The target is a bacterial HicA family toxin from a type II toxin-antitoxin system.

Target sequence: MGKFENLLDKILRGLADNNIDFQELCRLLVRFGFDERIKGSHHIFSKEGVEEIINLQSASAGKAKGYQVKQVRSIILKYRLLSPKENE

Starting nanobody, numbered sequentially along the chain: ELQLVESGGGLVQAGGSLTVSCAASGSTSGIQIMGWSRQAPGKERELVAEINADGDTDYADTVKGRFTISRDNAKNTLYLQMNSLKPEDTAMYYCAAWVDNPATKDIDEYWGQGTQVTVSG

Computed backbone of the complex, before any changes:
């Protein structure tokens, strides 16, 4: 299983939401086809077909905020975002 | 247009408690996140606490267990209850909101003017 699939599995399991690397989470969203814009410390993600606009900000030590990981997990599940490779 | 007005700051003894408030008015629909940041003299502004529309919260490590963020949706008012206050908590406290802008697929950022909290030891 590759790095992306391991991160995705970690996010979907929901057992380590306070220990997800912020930059890796941002790259995962880009791999799912989200457009990323950076405004100050906020990373704004949008994707055609996804109603939500995702707004991420790093916690200390380069980690994602736990509640934001939970929000990303909910969006992945809601829109059935699968493997970034060919959306399989 | 969203307006944010803080109130409730003041002077308090170390070990004491204080609640600051932030009244939101104008266009309050689409608020994703509201939060409190603080800036002490000579320091950079730092995030203290935030709350999203679902009630999920995040706190700076320096305030966990002492500060509680909450929101009254009926009054469009954000609160920060500060307990066990320390002189290091002395700062200007700012309310902020991040609001969806679906027309531009973007987030608009709003800040209040700040309310001073001074903790004497």
């Amino acid at each position: 299983m590759g790095k992306f699939e391991n991160l995705l599995d970690k996010i979907l399991r929901g057992l380590a939401d306070n220990n997800i690397d912020f930059q890796e989470l941002c790259r995962l969203l880009v791999r799912f086809g989200f457009d990323e814009r950076i405004k100050g410390s906020h990373h704004i993600f949008s994707k055609e077909g996804v109603e939500e606009i995702i707004n991420l900000q790093s916690a200390s030590a380069g980690k994602a905020k736990g509640y934001q990981v939970k929000q990303v997990r909910s969006i992945i599940l809601k829109y059935r975002l699968l493997s970034p490779k060919e959306n399989e | 247009e969203l307006q944010l007005v803080e109130s409730g700051g003041g002077l308090v003894q170390a070990g004491g408690s204080l609640t600051v408030s932030c009244a939101a008015s104008g266009s309050t629909s689409g608020i994703q996140i509201m939060g409190w940041s603080r800036q002490a003299p000579g320091k950079e502004r730092e995030l203290v606490a935030e709350i999203n529309a679902d009630g999920d919260t995040d706190y700076a490590d320096t305030v966990k267990g002492r500060f509680t963020i909450s929101r009254d949706n009926a009054k469009n008012t954000l609160y920060l209850q500060m307990n066990s206050l320390k002189p290091e908590d002395t700062a200007m406290y700012y309310c902020a909101a991040w609001v969806d802008n679906p027309a531009t697929k973007d987030i608009d950022e709003y800040w209040g003017q700040g309310t001073q909290v001074t903790v004497s030891g």

All structures and binding effects here are computed, and would take experiments to confirm.

## Step 1: N52→Q and D106→S

Substituting N52→Q in CDR2 and D106→S in CDR3 gives a large predicted loss. In the starting design, which remains the baseline, binder N52 rests against target Y67 and binder D106 forms a salt bridge with target K39. Removing that charge may be costly, but the variant cannot be placed reliably.

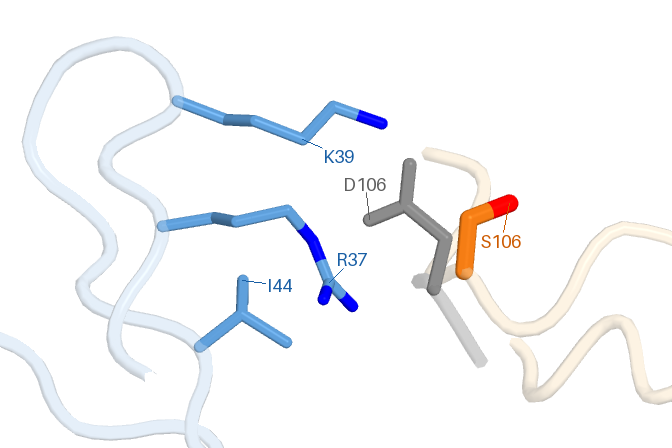
D106→S overlaid on the earlier pose, with the old side chain gray, the new one orange and target R37, K39 and I44 blue. These views use one predicted model apiece and draw its polar contacts as dashes; the text counts only contacts that most of the models share.

## Step 2: D56→W and K105→E

With D56→W in CDR2 and K105→E in CDR3, the modelled interaction gets much weaker. The tryptophan lies against target Y67 and K70 but cannot replace the aspartate's salt bridge to K70, a plausible cost. Binder position 105 keeps its backbone hydrogen bond to target R37, while binder Q32 loses its bond to target N55.

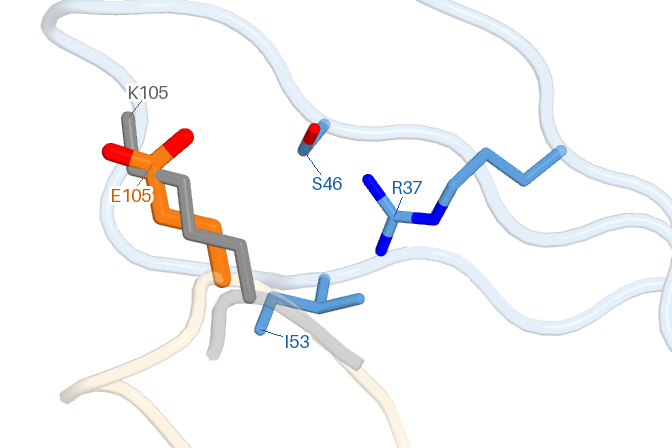
K105→E with target R37, S46 and I53.

## Step 3: N52→R and D56→H

The CDR2 pair N52→R and D56→H is predicted to be very harmful. The arginine adds hydrogen bonds to target Y67 and the N55 backbone, but the salt bridge to target K70 disappears. Binder E50 also trades its hydrogen bond with target Y67 for one with H42. A more positive loop probably suits this lysine-bearing surface poorly.

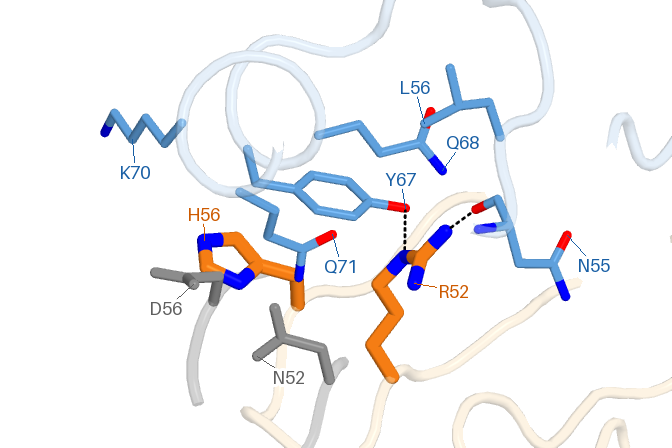
N52→R and D56→H with target N55, Y67 and K70.

## Step 4: Q32→L and D58→Y

A design carrying Q32→L in CDR1 and D58→Y in CDR2 is expected to be a much weaker binder. In the baseline, binder Q32 hydrogen-bonds to target N55 and the I53 backbone, and binder D58 sits against target K65 and Y67. Leucine cannot make the glutamine's bonds, though the variant's pose is too uncertain to show what replaces them.

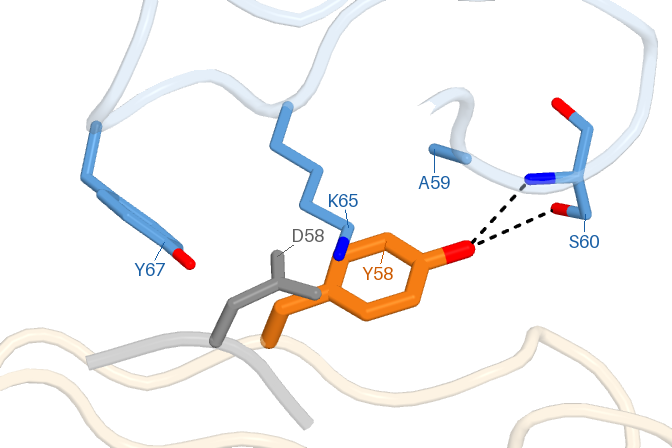
D58→Y with target A59, S60, K65 and Y67.

## Step 5: I33→L and T104→V

Combining I33→L in CDR1 with T104→V in CDR3 brings a predicted gain, and both enter the baseline. Before and after, binder position 33 only grazes target N55 and Y67, and position 104 only grazes target R37. Binder K105 newly settles against target S46, which may help, but the substituted residues' own contacts do not explain the gain.

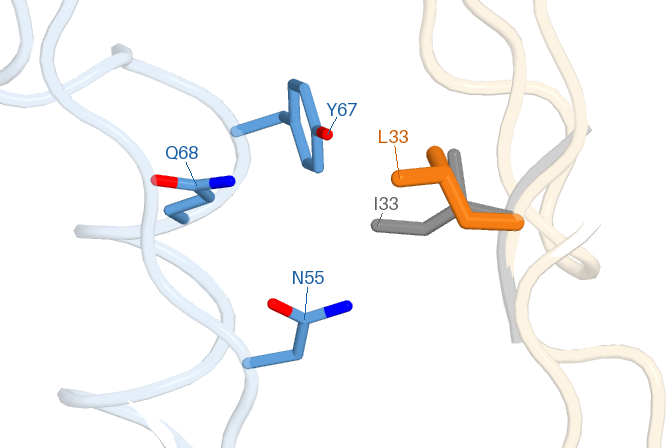
I33→L with target N55, Y67 and Q68.

## Step 6: N52→H and T57→H

The modelled interaction becomes much weaker with N52→H and T57→H, both in CDR2. Binder H52 leaves target Y67 to hydrogen-bond with Q71, binder position 57 stays marginal, and binder D58 loses its packing against target K65. The new bond apparently does not repay the disturbed packing.

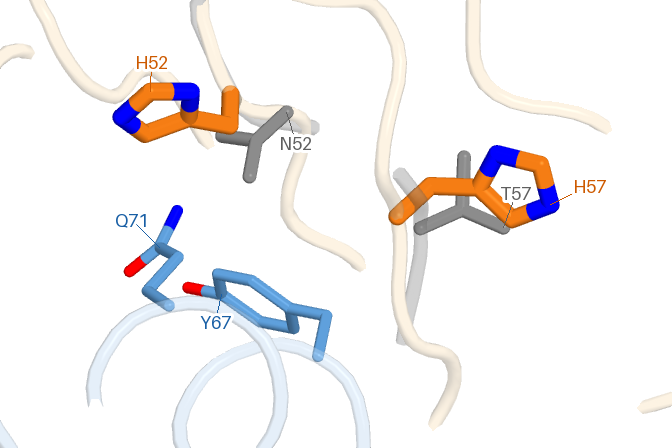
N52→H and T57→H with target Y67 and Q71.

## Step 7: Q32→Y

On its own, Q32→Y causes a large predicted loss and leaves no dependable pose. Glutamine's amide can both donate and accept hydrogen bonds, which suits target N55 and the I53 strand backbone. A bulky, rigid tyrosine probably cannot reproduce that geometry.

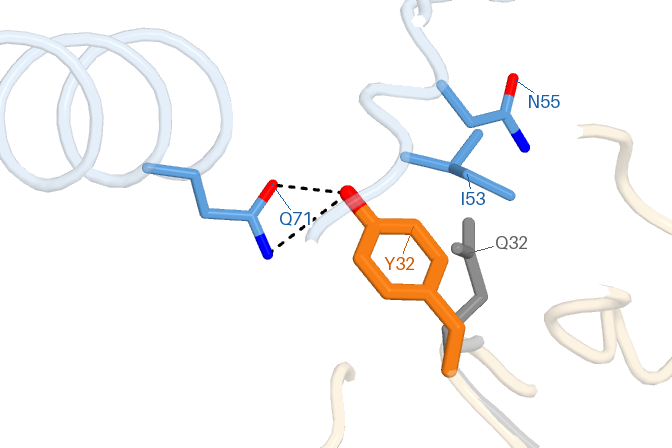
Q32→Y with target I53, N55 and Q71.

## Step 8: D100→N and P102→Y

Two CDR3 substitutions, D100→N and P102→Y, are together predicted to be helpful and are carried forward. The tyrosine packs against target I53, which the proline only brushed, while binder position 100 stays peripheral. Covering a hydrophobic side chain with an aromatic ring is a likely benefit, although removing the aspartate's charge could also contribute.

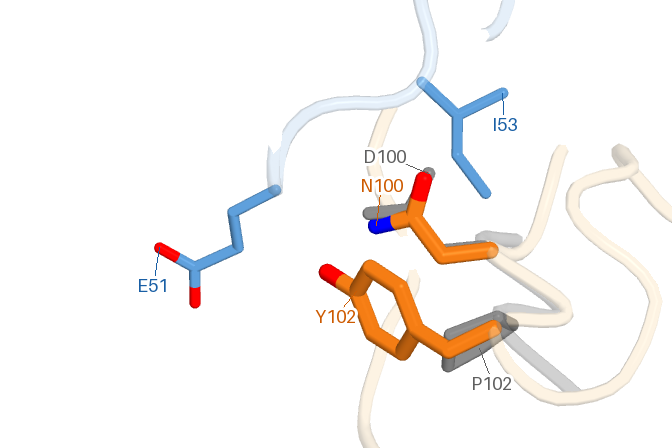
P102→Y and D100→N with target E51 and I53.

## Step 9: Q32→S and E50→Y

Pairing Q32→S with E50→Y in CDR2 is expected to make a far weaker binder. Serine is probably too short for the glutamine's hydrogen bonds. The change at binder E50 removes a carboxylate that forms a salt bridge with target K65 and a hydrogen bond with Y67. Either could matter, and the new pose is unresolved.

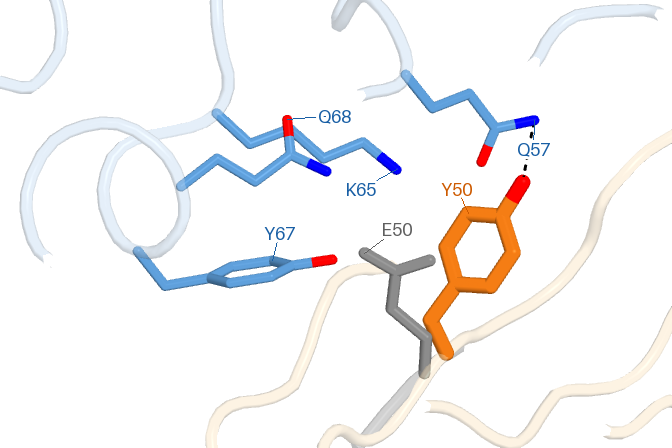
E50→Y with target Q57, K65, Y67 and Q68.

## Step 10: D58→Y

With D58→Y alone, the modelled interaction gets stronger, and the substitution joins the baseline. The aspartate touched target K65 and Y67 without forming a salt bridge. The larger tyrosine keeps both contacts and also reaches target A59. This suggests that Q32→L drove the loss in step 4, although the baseline has since changed.

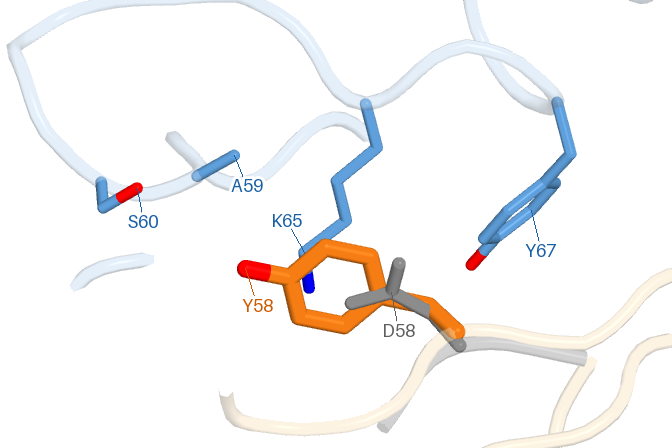
D58→Y with target A59, S60, K65 and Y67.

## Step 11: Q32→L and N100→M

Together, Q32→L and N100→M are predicted to be very harmful, and no trustworthy pose emerges. Binder N100 had little contact with target I53 to lose. The likelier cause is again the removal of the binder's Q32 amide, since leucine offers no polar group to target N55.

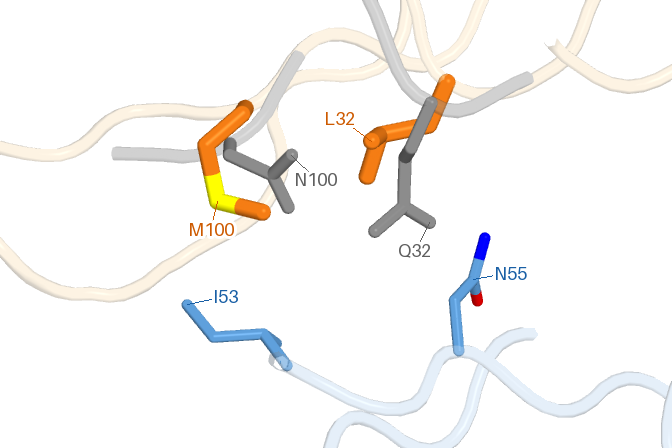
Q32→L and N100→M with target I53 and N55.

## Step 12: L33→I and D106→P

The reversion L33→I, combined with D106→P, produces a large predicted loss. Binder L33 is peripheral, whereas binder D106 now forms salt bridges with both target R37 and K39. Proline removes that charge and restricts the backbone, a plausible explanation that cannot be checked without a reliable pose.

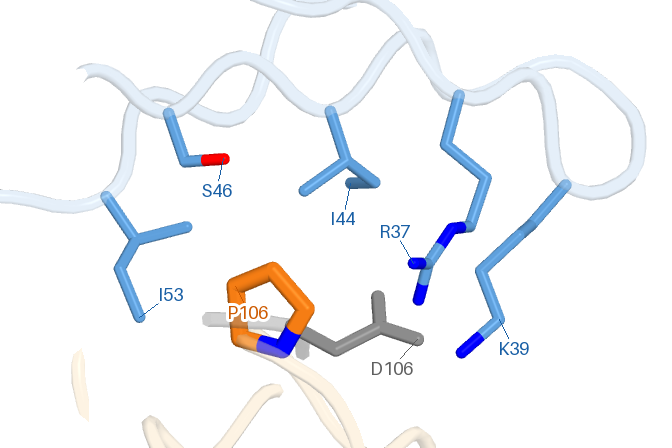
D106→P overlaid on the earlier pose, with target R37, K39 and I44.

## Step 13: V104→I

V104→I is predicted to be harmless but no real help, so the baseline keeps valine. The valine only skims target R37, and the isoleucine makes no lasting contact. The extra carbon seems to have nothing to pack against.

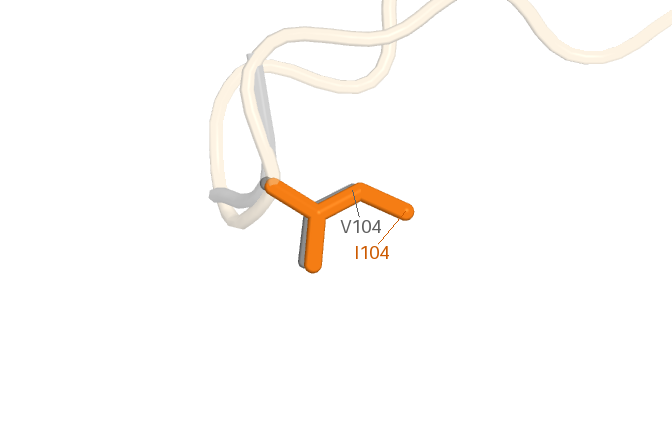
V104→I, with no target residue close enough to be drawn.

## Step 14: D56→W and Y58→L

The variant with D56→W and Y58→L is expected to be a weaker binder. Tryptophan again exchanges the salt bridge to target K70 for packing, and leucine retains target K65 and Y67 but misses A59. New contact between binder L33 and target Y67 appears insufficient to compensate.

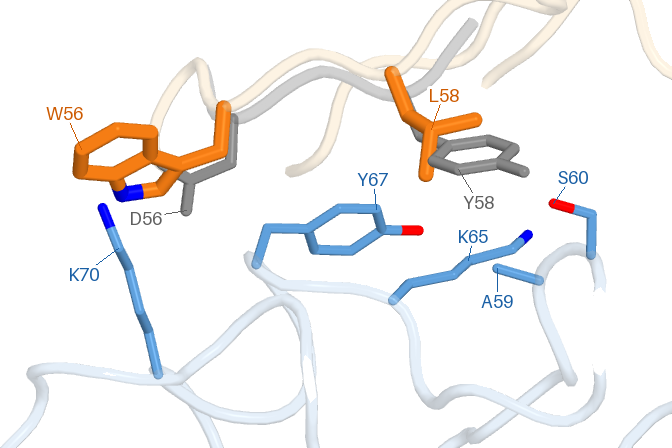
Y58→L and D56→W with target A59, K65, Y67 and K70.

## Step 15: K105→S

After K105→S, the modelled interaction is essentially unchanged, and lysine stays. Serine only brushes target S46 and I53, where lysine packed against S46. That packing therefore seems to add little, which weakens it as an explanation for step 5.

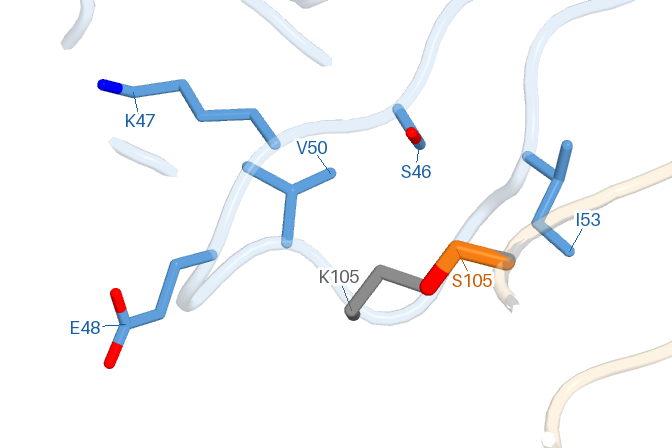
K105→S with target S46, E48 and I53.

## Step 16: W98→L and N100→M

Making W98→L and N100→M in CDR3 leads to a large predicted loss. Leucine still meets target H42, as tryptophan did, and methionine packs against target I53. However, binder Q32 loses both hydrogen bonds, and binder I107 shifts from target I53 to H42. The pair seems to add hydrophobic contact at the expense of more valuable neighbouring interactions.

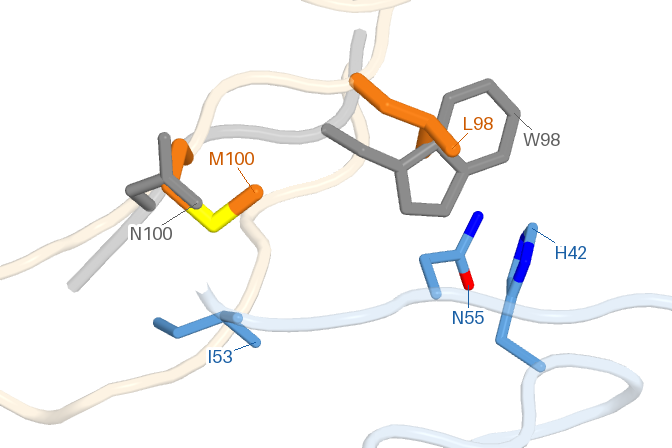
W98→L and N100→M with target H42, I53 and N55.

## The resulting design

The best design comes from step 10 and carries I33→L, D58→Y, D100→N, P102→Y and T104→V. It is expected to be a much stronger binder than the start, and its interface is modelled with confidence.

Final sequence: ELQLVESGGGLVQAGGSLTVSCAASGSTSGIQLMGWSRQAPGKERELVAEINADGDTYYADTVKGRFTISRDNAKNTLYLQMNSLKPEDTAMYYCAAWVNNYAVKDIDEYWGQGTQVTVSG

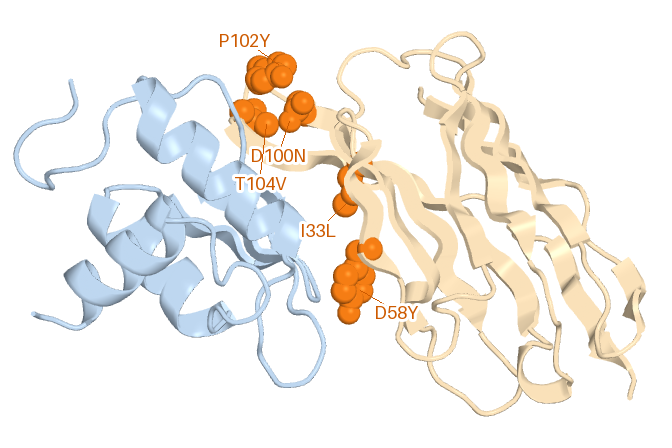
The final complex, with the target pale blue, the binder pale orange and side chains that differ from the start as orange spheres.

The predictions favor acidic binder residues facing the target's basic ones: E50 opposite K65, D56 opposite K70, and D106 opposite R37 and K39. They also favor glutamine at binder position 32, bonded to target N55 and the I53 backbone.

Around these polar contacts, the preferred binder has aromatic side chains: Y58 over target A59, K65 and Y67, W98 on target H42, and Y102 on target I53. Its compact N52 rests on target Y67, and its I107 covers target I44 and I53 while making a backbone hydrogen bond to K39. Binder positions 104 and 105 each tolerate some variation.

The predictions argue against replacing Q32, giving up salt bridges for bulk, enlarging N52 or shrinking W98, although only Q32 among these was changed on its own.